# Mutating a minibinder against a DUF6916 protein

The target is a DUF6916 domain-containing protein from Alcanivoracaceae.

Target sequence: MMVTLEQWKNCEGQVFTLEDGSTLTLAEVSVPSMAEGWECFSLLFAGNQQREQGTVAMRHDAAGELTVFLVPLGPLGSNDGTCYFEAVFNRQVANS

Starting binder sequence: SINNFKMEADKKIVKKLRDLVAKAMRENLNDKKTLDKLRKLMKEALKNSPQRKSPRVRRLLRKVEGVKDKDVIQHAQYVLSKVKQ

All structures and outcomes described here are computed predictions that no measurement has verified.

## 1. Positions 75 and 81

With H to N at position 75 and S to W at position 81, the binder is predicted to bind less tightly than its parent, the starting design. On helix 4, N75 keeps the histidine's hydrogen bond to target Q53 and its packing against F69. W81 extends the serine's contact with target V88 to P32, C40, F41 and S42. These broader contacts leave the loss unexplained.

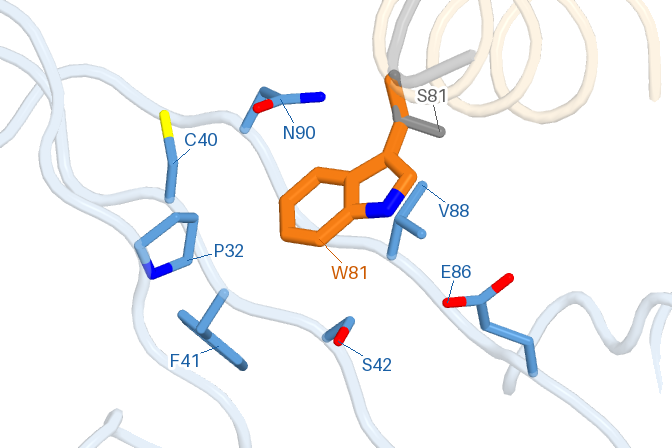
S to W at position 81 (old side chain gray, new orange) is shown with target residues in blue, including P32, F41 and V88. Only one of the repeated predictions is pictured each time, with dashes for its possible hydrogen bonds; the text goes by what most predictions agree on, which may be fewer bonds.

## 2. Positions 18 and 82

R to M at position 18 with K to H at position 82 is a predicted setback. On helix 1, M18 loses the arginine's faint contact with target E36 and W38. On helix 4, a hydrogen bond replaces the salt bridge to target E86, and a mostly neutral histidine probably suits that carboxylate less well than lysine.

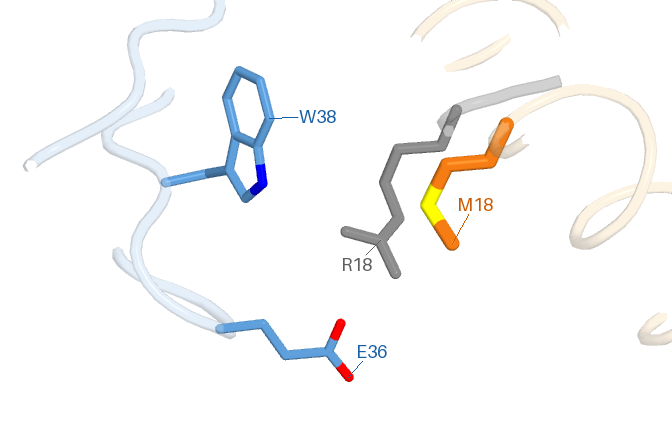
R to M at position 18 is shown beside target E36 and W38.

## 3. Positions 22 and 60

Introducing A to I at position 22 and L to R at position 60 sharply decreases predicted affinity. In the parent, A22 on helix 1 only grazes target W38, and L60 on helix 3 grazes target Q53. The mutant cannot be placed reliably, perhaps because added bulk or charge disturbs the binder's own fold.

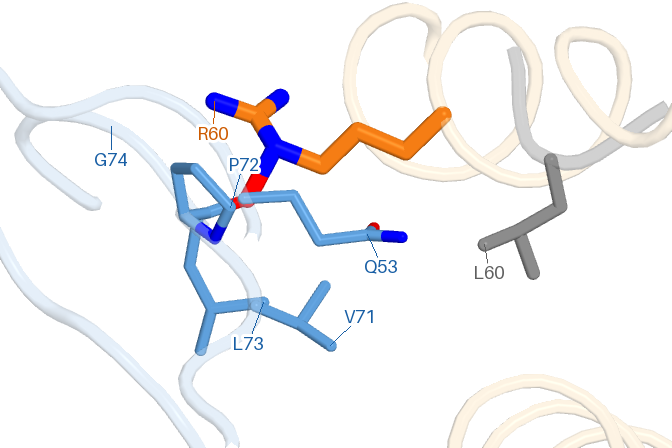
L to R at position 60 is shown with target Q53 and V71 through G74.

## 4. Positions 25 and 59

The mutant with M to Q at position 25 and R to N at position 59 is modelled as affinity-reducing. Position 25, on helix 1, has no lasting target contact in either form. On helix 3, the shorter N59 loses light contacts with target Q53, V71 and P72, which may outweigh a new backbone hydrogen bond from binder Q77 to target N90.

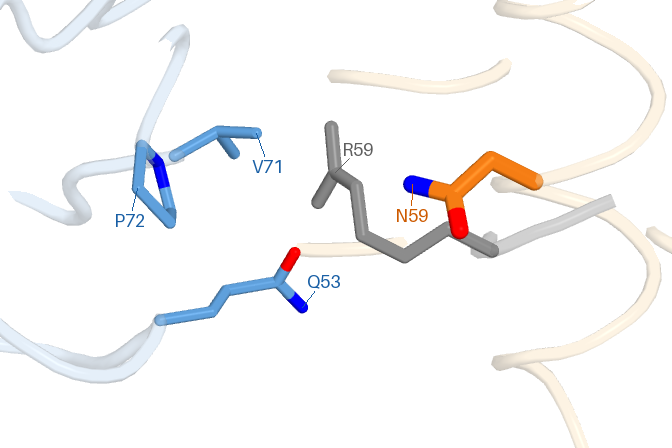
R to N at position 59 is shown near target Q53, V71 and P72.

## 5. Positions 71 and 78

In essence, D to V at position 71 and Y to W at position 78 push predicted binding steeply downward. On the parent's helix 4, D71 hydrogen-bonds to target T55 and rests against F69, while Y78 lies across target V71, E86 and V88 and hydrogen-bonds to E86. No dependable complex emerges, possibly because the carboxylate and hydroxyl are both gone.

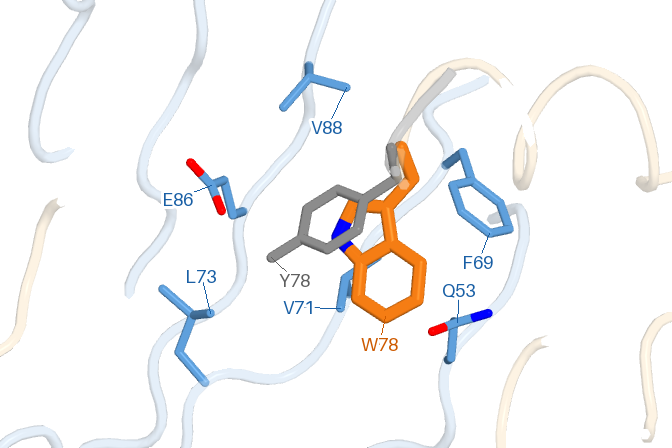
Y to W at position 78, overlaid on the parent's pose, is shown with target V71, E86 and V88.

## 6. Positions 75 and 78

With H to E at position 75 and Y to H at position 78, the binder is expected to bind less tightly. Its placement is uncertain. E75 puts a negative charge where histidine meets target Q53 and F69, and H78 may be too small to span target V71, E86 and V88.

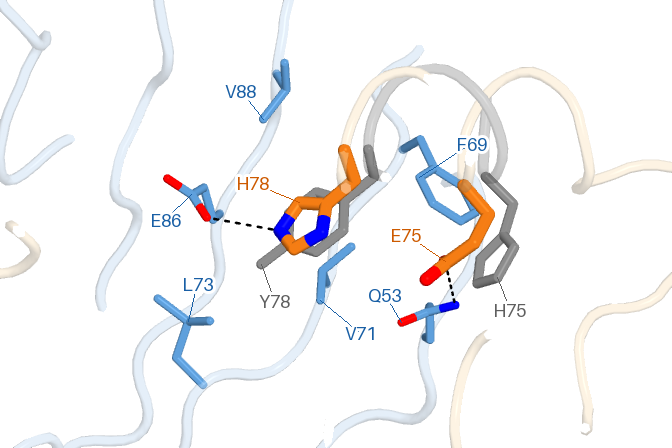
H to E at position 75 and Y to H at position 78 are shown with target Q53, F69 and E86.

## 7. Positions 63 and 74

K to E at position 63 with Q to S at position 74 is a large predicted setback. In the parent, K63 on helix 3 leans on target Q53, and Q74 on helix 4 on target F69. The mutant's contacts are unresolved, but serine may fall short of the ring, or the charge reversal may be unfavorable.

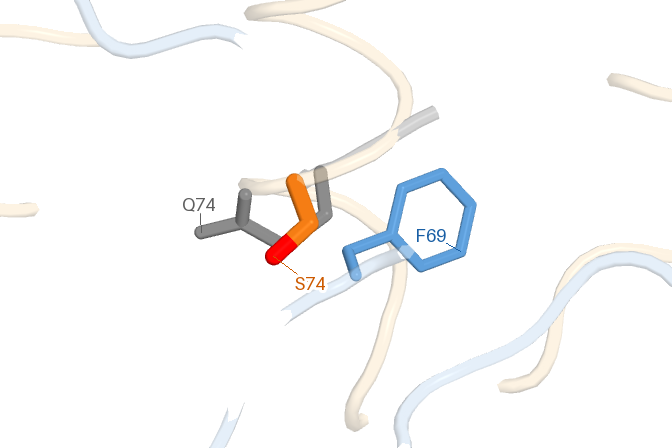
Q to S at position 74 is shown beside target F69.

## 8. Positions 77 and 78

Introducing Q to N at position 77 and Y to R at position 78 greatly decreases computed affinity. No trustworthy binding arrangement remains. Q77 on helix 4 only brushes target V88 and N90, so the likelier cause is the exchange of an aromatic ring for a flexible, charged chain over target V71 and V88.

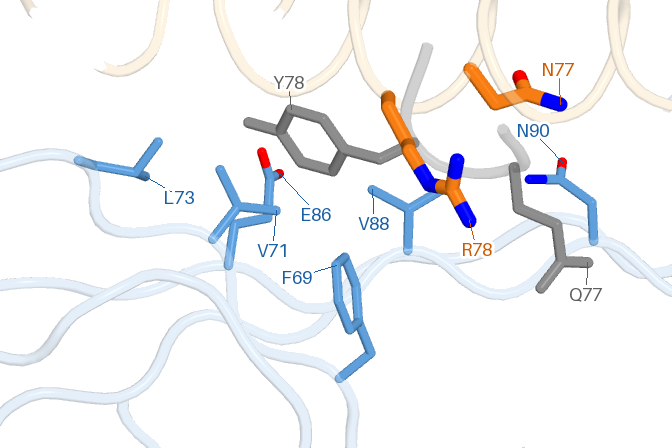
Q to N at position 77 and Y to R at position 78 are shown with target V71, V88 and N90.

## 9. Positions 77 and 82

Q to D at position 77 with K to Q at position 82 is predicted to be affinity-reducing. D77 gains packing and hydrogen bonds with target N90, but Q82 hardly reaches target E86. As in mutant 2, losing the salt bridge plausibly contributes.

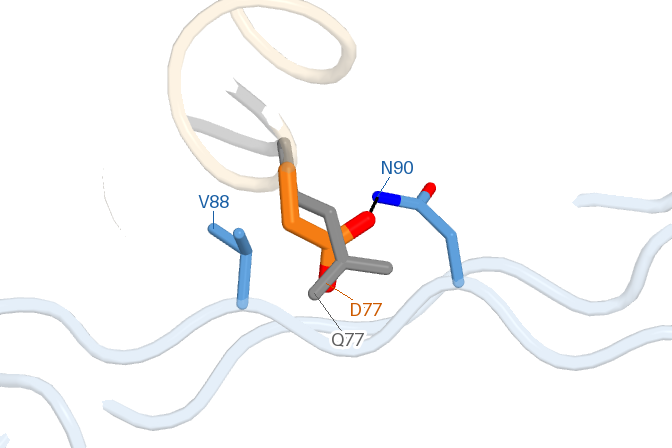
Q to D at position 77 is shown with target V88 and N90.

## 10. Positions 67 and 81

Together, V to Y at position 67 and S to M at position 81 drive modelled binding far downward. The parent's loop residue V67 skims target Q53, and S81 sits against target V88. Both replacements are larger and may crowd the interface, though the mutant's pose is too uncertain to tell.

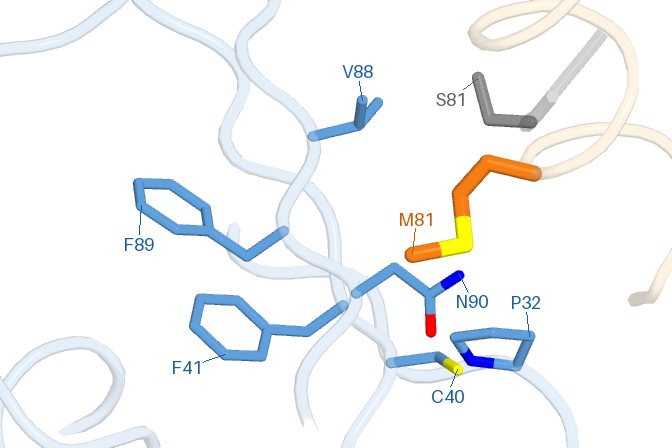
S to M at position 81 is shown among target P32, F41 and V88.

## 11. Positions 59 and 82

With R to H at position 59 and K to N at position 82, the binder is predicted to bind much less tightly. It finds no convincing position on the target. Both mutations shorten a positive side chain and largely remove its charge, probably sacrificing the salt bridge to target E86 and the reach toward Q53, V71 and P72.

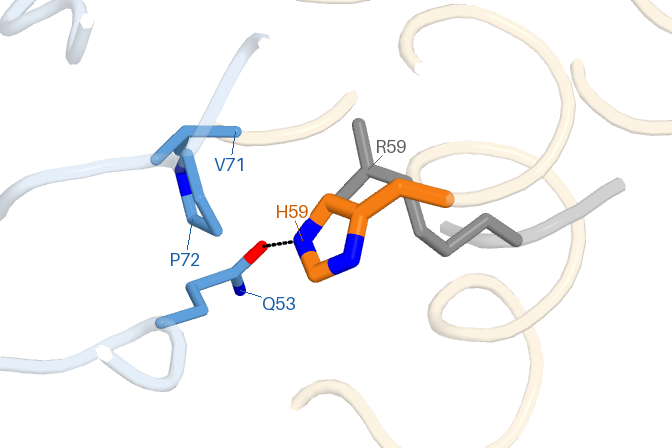
R to H at position 59 is shown near target Q53, V71 and P72.

## 12. Positions 63 and 84

K to L at position 63 with K to L at position 84 is a large predicted improvement, and this mutant replaces the starting design as parent. L63 keeps the contact with target Q53 and adds P72, whose nonpolar ring plausibly suits leucine. Position 84, in a loop, has no persistent target contact before or after.

The binder also shifts: its S1 now hydrogen-bonds to target E28, and its I2 packs against target L44 and Y84. L63 has the more visible role, but neither mutation is tested alone.

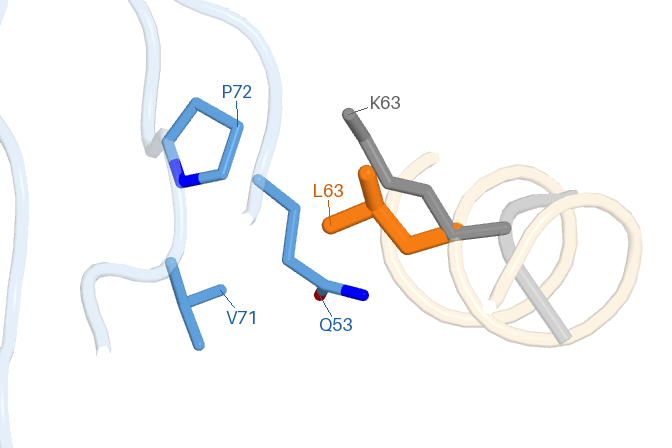
K to L at position 63, with the old binder overlaid on the new pose, is shown with target Q53, V71 and P72.

## 13. Positions 59 and 71

Introducing R to F at position 59 and D to T at position 71 strongly decreases predicted affinity. R59 in the new parent packs against target L73, whereas F59 meets P72 instead. Position 71 touches target F69 either way. These modest changes do not explain so large a loss.

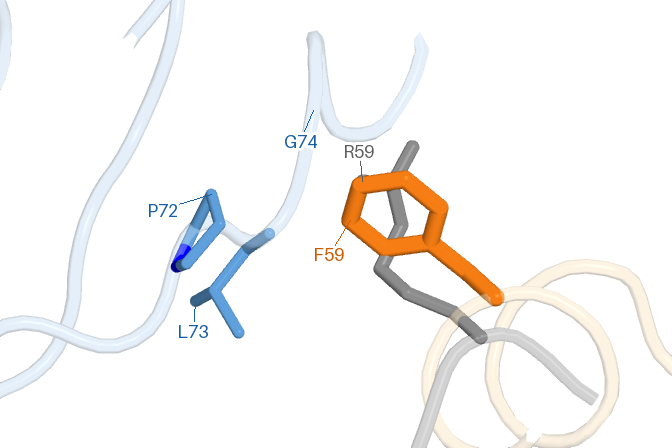
R to F at position 59 is shown with target P72, L73 and G74.

## 14. Positions 74 and 75

Q to I at position 74 with H to N at position 75 is modelled as severely affinity-reducing. Both parent residues press on target F69, and H75 also packs against and hydrogen-bonds to target Q53. The smaller asparagine may cover this patch poorly, though there is no reliable pose to confirm it.

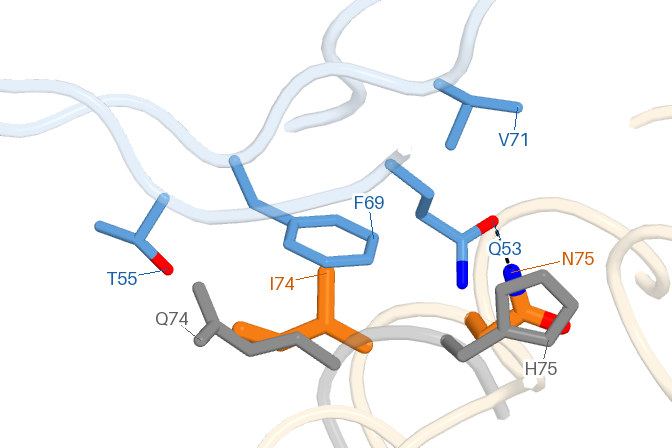
Q to I at position 74 and H to N at position 75 are shown with target Q53 and F69.

## 15. Positions 1 and 75

On balance, S to K at position 1 and H to N at position 75 leave predicted binding about where it is, and the parent stays. K1 loses the hydrogen bond to target E28, and N75 retains only target F69. Packing against target P72, L73 and Y84 also lapses. New hydrogen bonds may compensate, joining binder R59 to the backbone of target P72 and the backbone of binder L63 to target Q53.

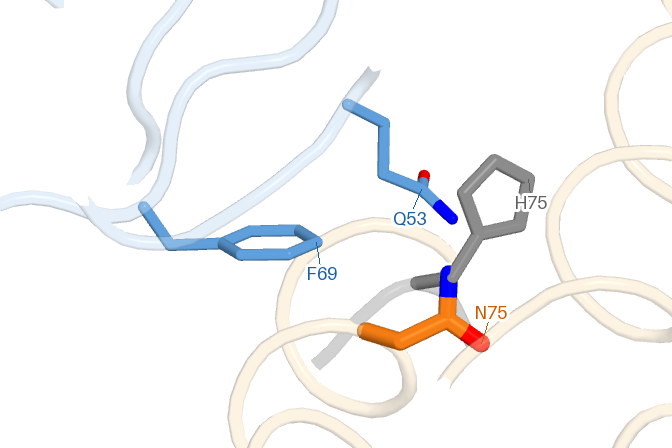
H to N at position 75 is shown with target Q53 and F69.

## 16. Positions 74 and 75

With Q to I at position 74 and H to M at position 75, the binder is predicted to bind more tightly, and both mutations are kept. Both residues pack against target F69, and M75 still lies against target Q53, without histidine's hydrogen bond. Binder R59 and L63 gain the hydrogen bonds seen in mutant 15.

This mutant differs from mutant 14 only at position 75, so methionine is clearly favored over asparagine alongside I74. Its longer, nonpolar chain probably fits the aromatic surface better.

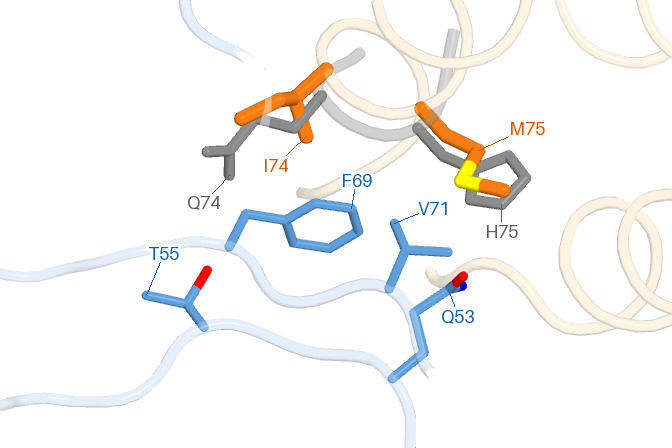
Q to I at position 74 and H to M at position 75 are shown with target Q53 and F69.

## What the target wants from a binder

Mutant 16 is the best design overall, predicted to bind far better than the start. It carries K to L at positions 63 and 84, Q to I at position 74 and H to M at position 75.

Final binder sequence: SINNFKMEADKKIVKKLRDLVAKAMRENLNDKKTLDKLRKLMKEALKNSPQRKSPRVRRLLRLVEGVKDKDVIIMAQYVLSKVLQ

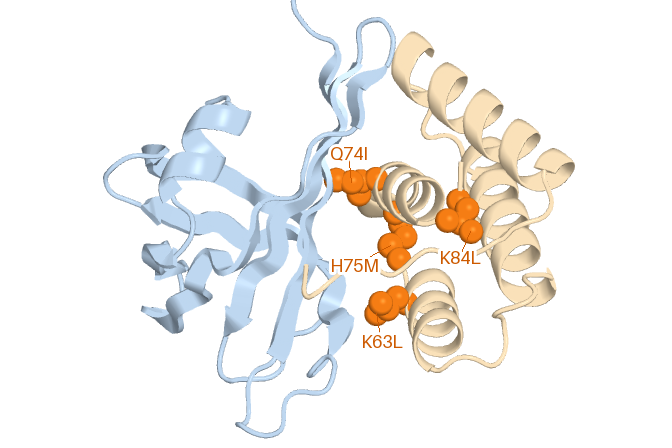
The final complex shows the target in pale blue, the binder in pale orange and the side chains that differ from the start as orange spheres.

The predictions favor nonpolar packing on the target's strands: binder I74 and M75 join D71 around target F69, and binder L63 meets target Q53 and P72. They also favor keeping tyrosine at 78 across target V71, E86 and V88, lysine at 82 for the E86 salt bridge, a small serine at 81, and arginine at 59 to reach target P72 and L73. The binder's first three residues extend the interface to target E28, L44, Y84 and E86, although the S1 hydrogen bond seems dispensable.

Because mutations come in pairs, most individual preferences remain inferences. With that caution, the predictions argue against replacing binder R59, D71, Y78 or K82, enlarging S81, or pairing I74 with N75.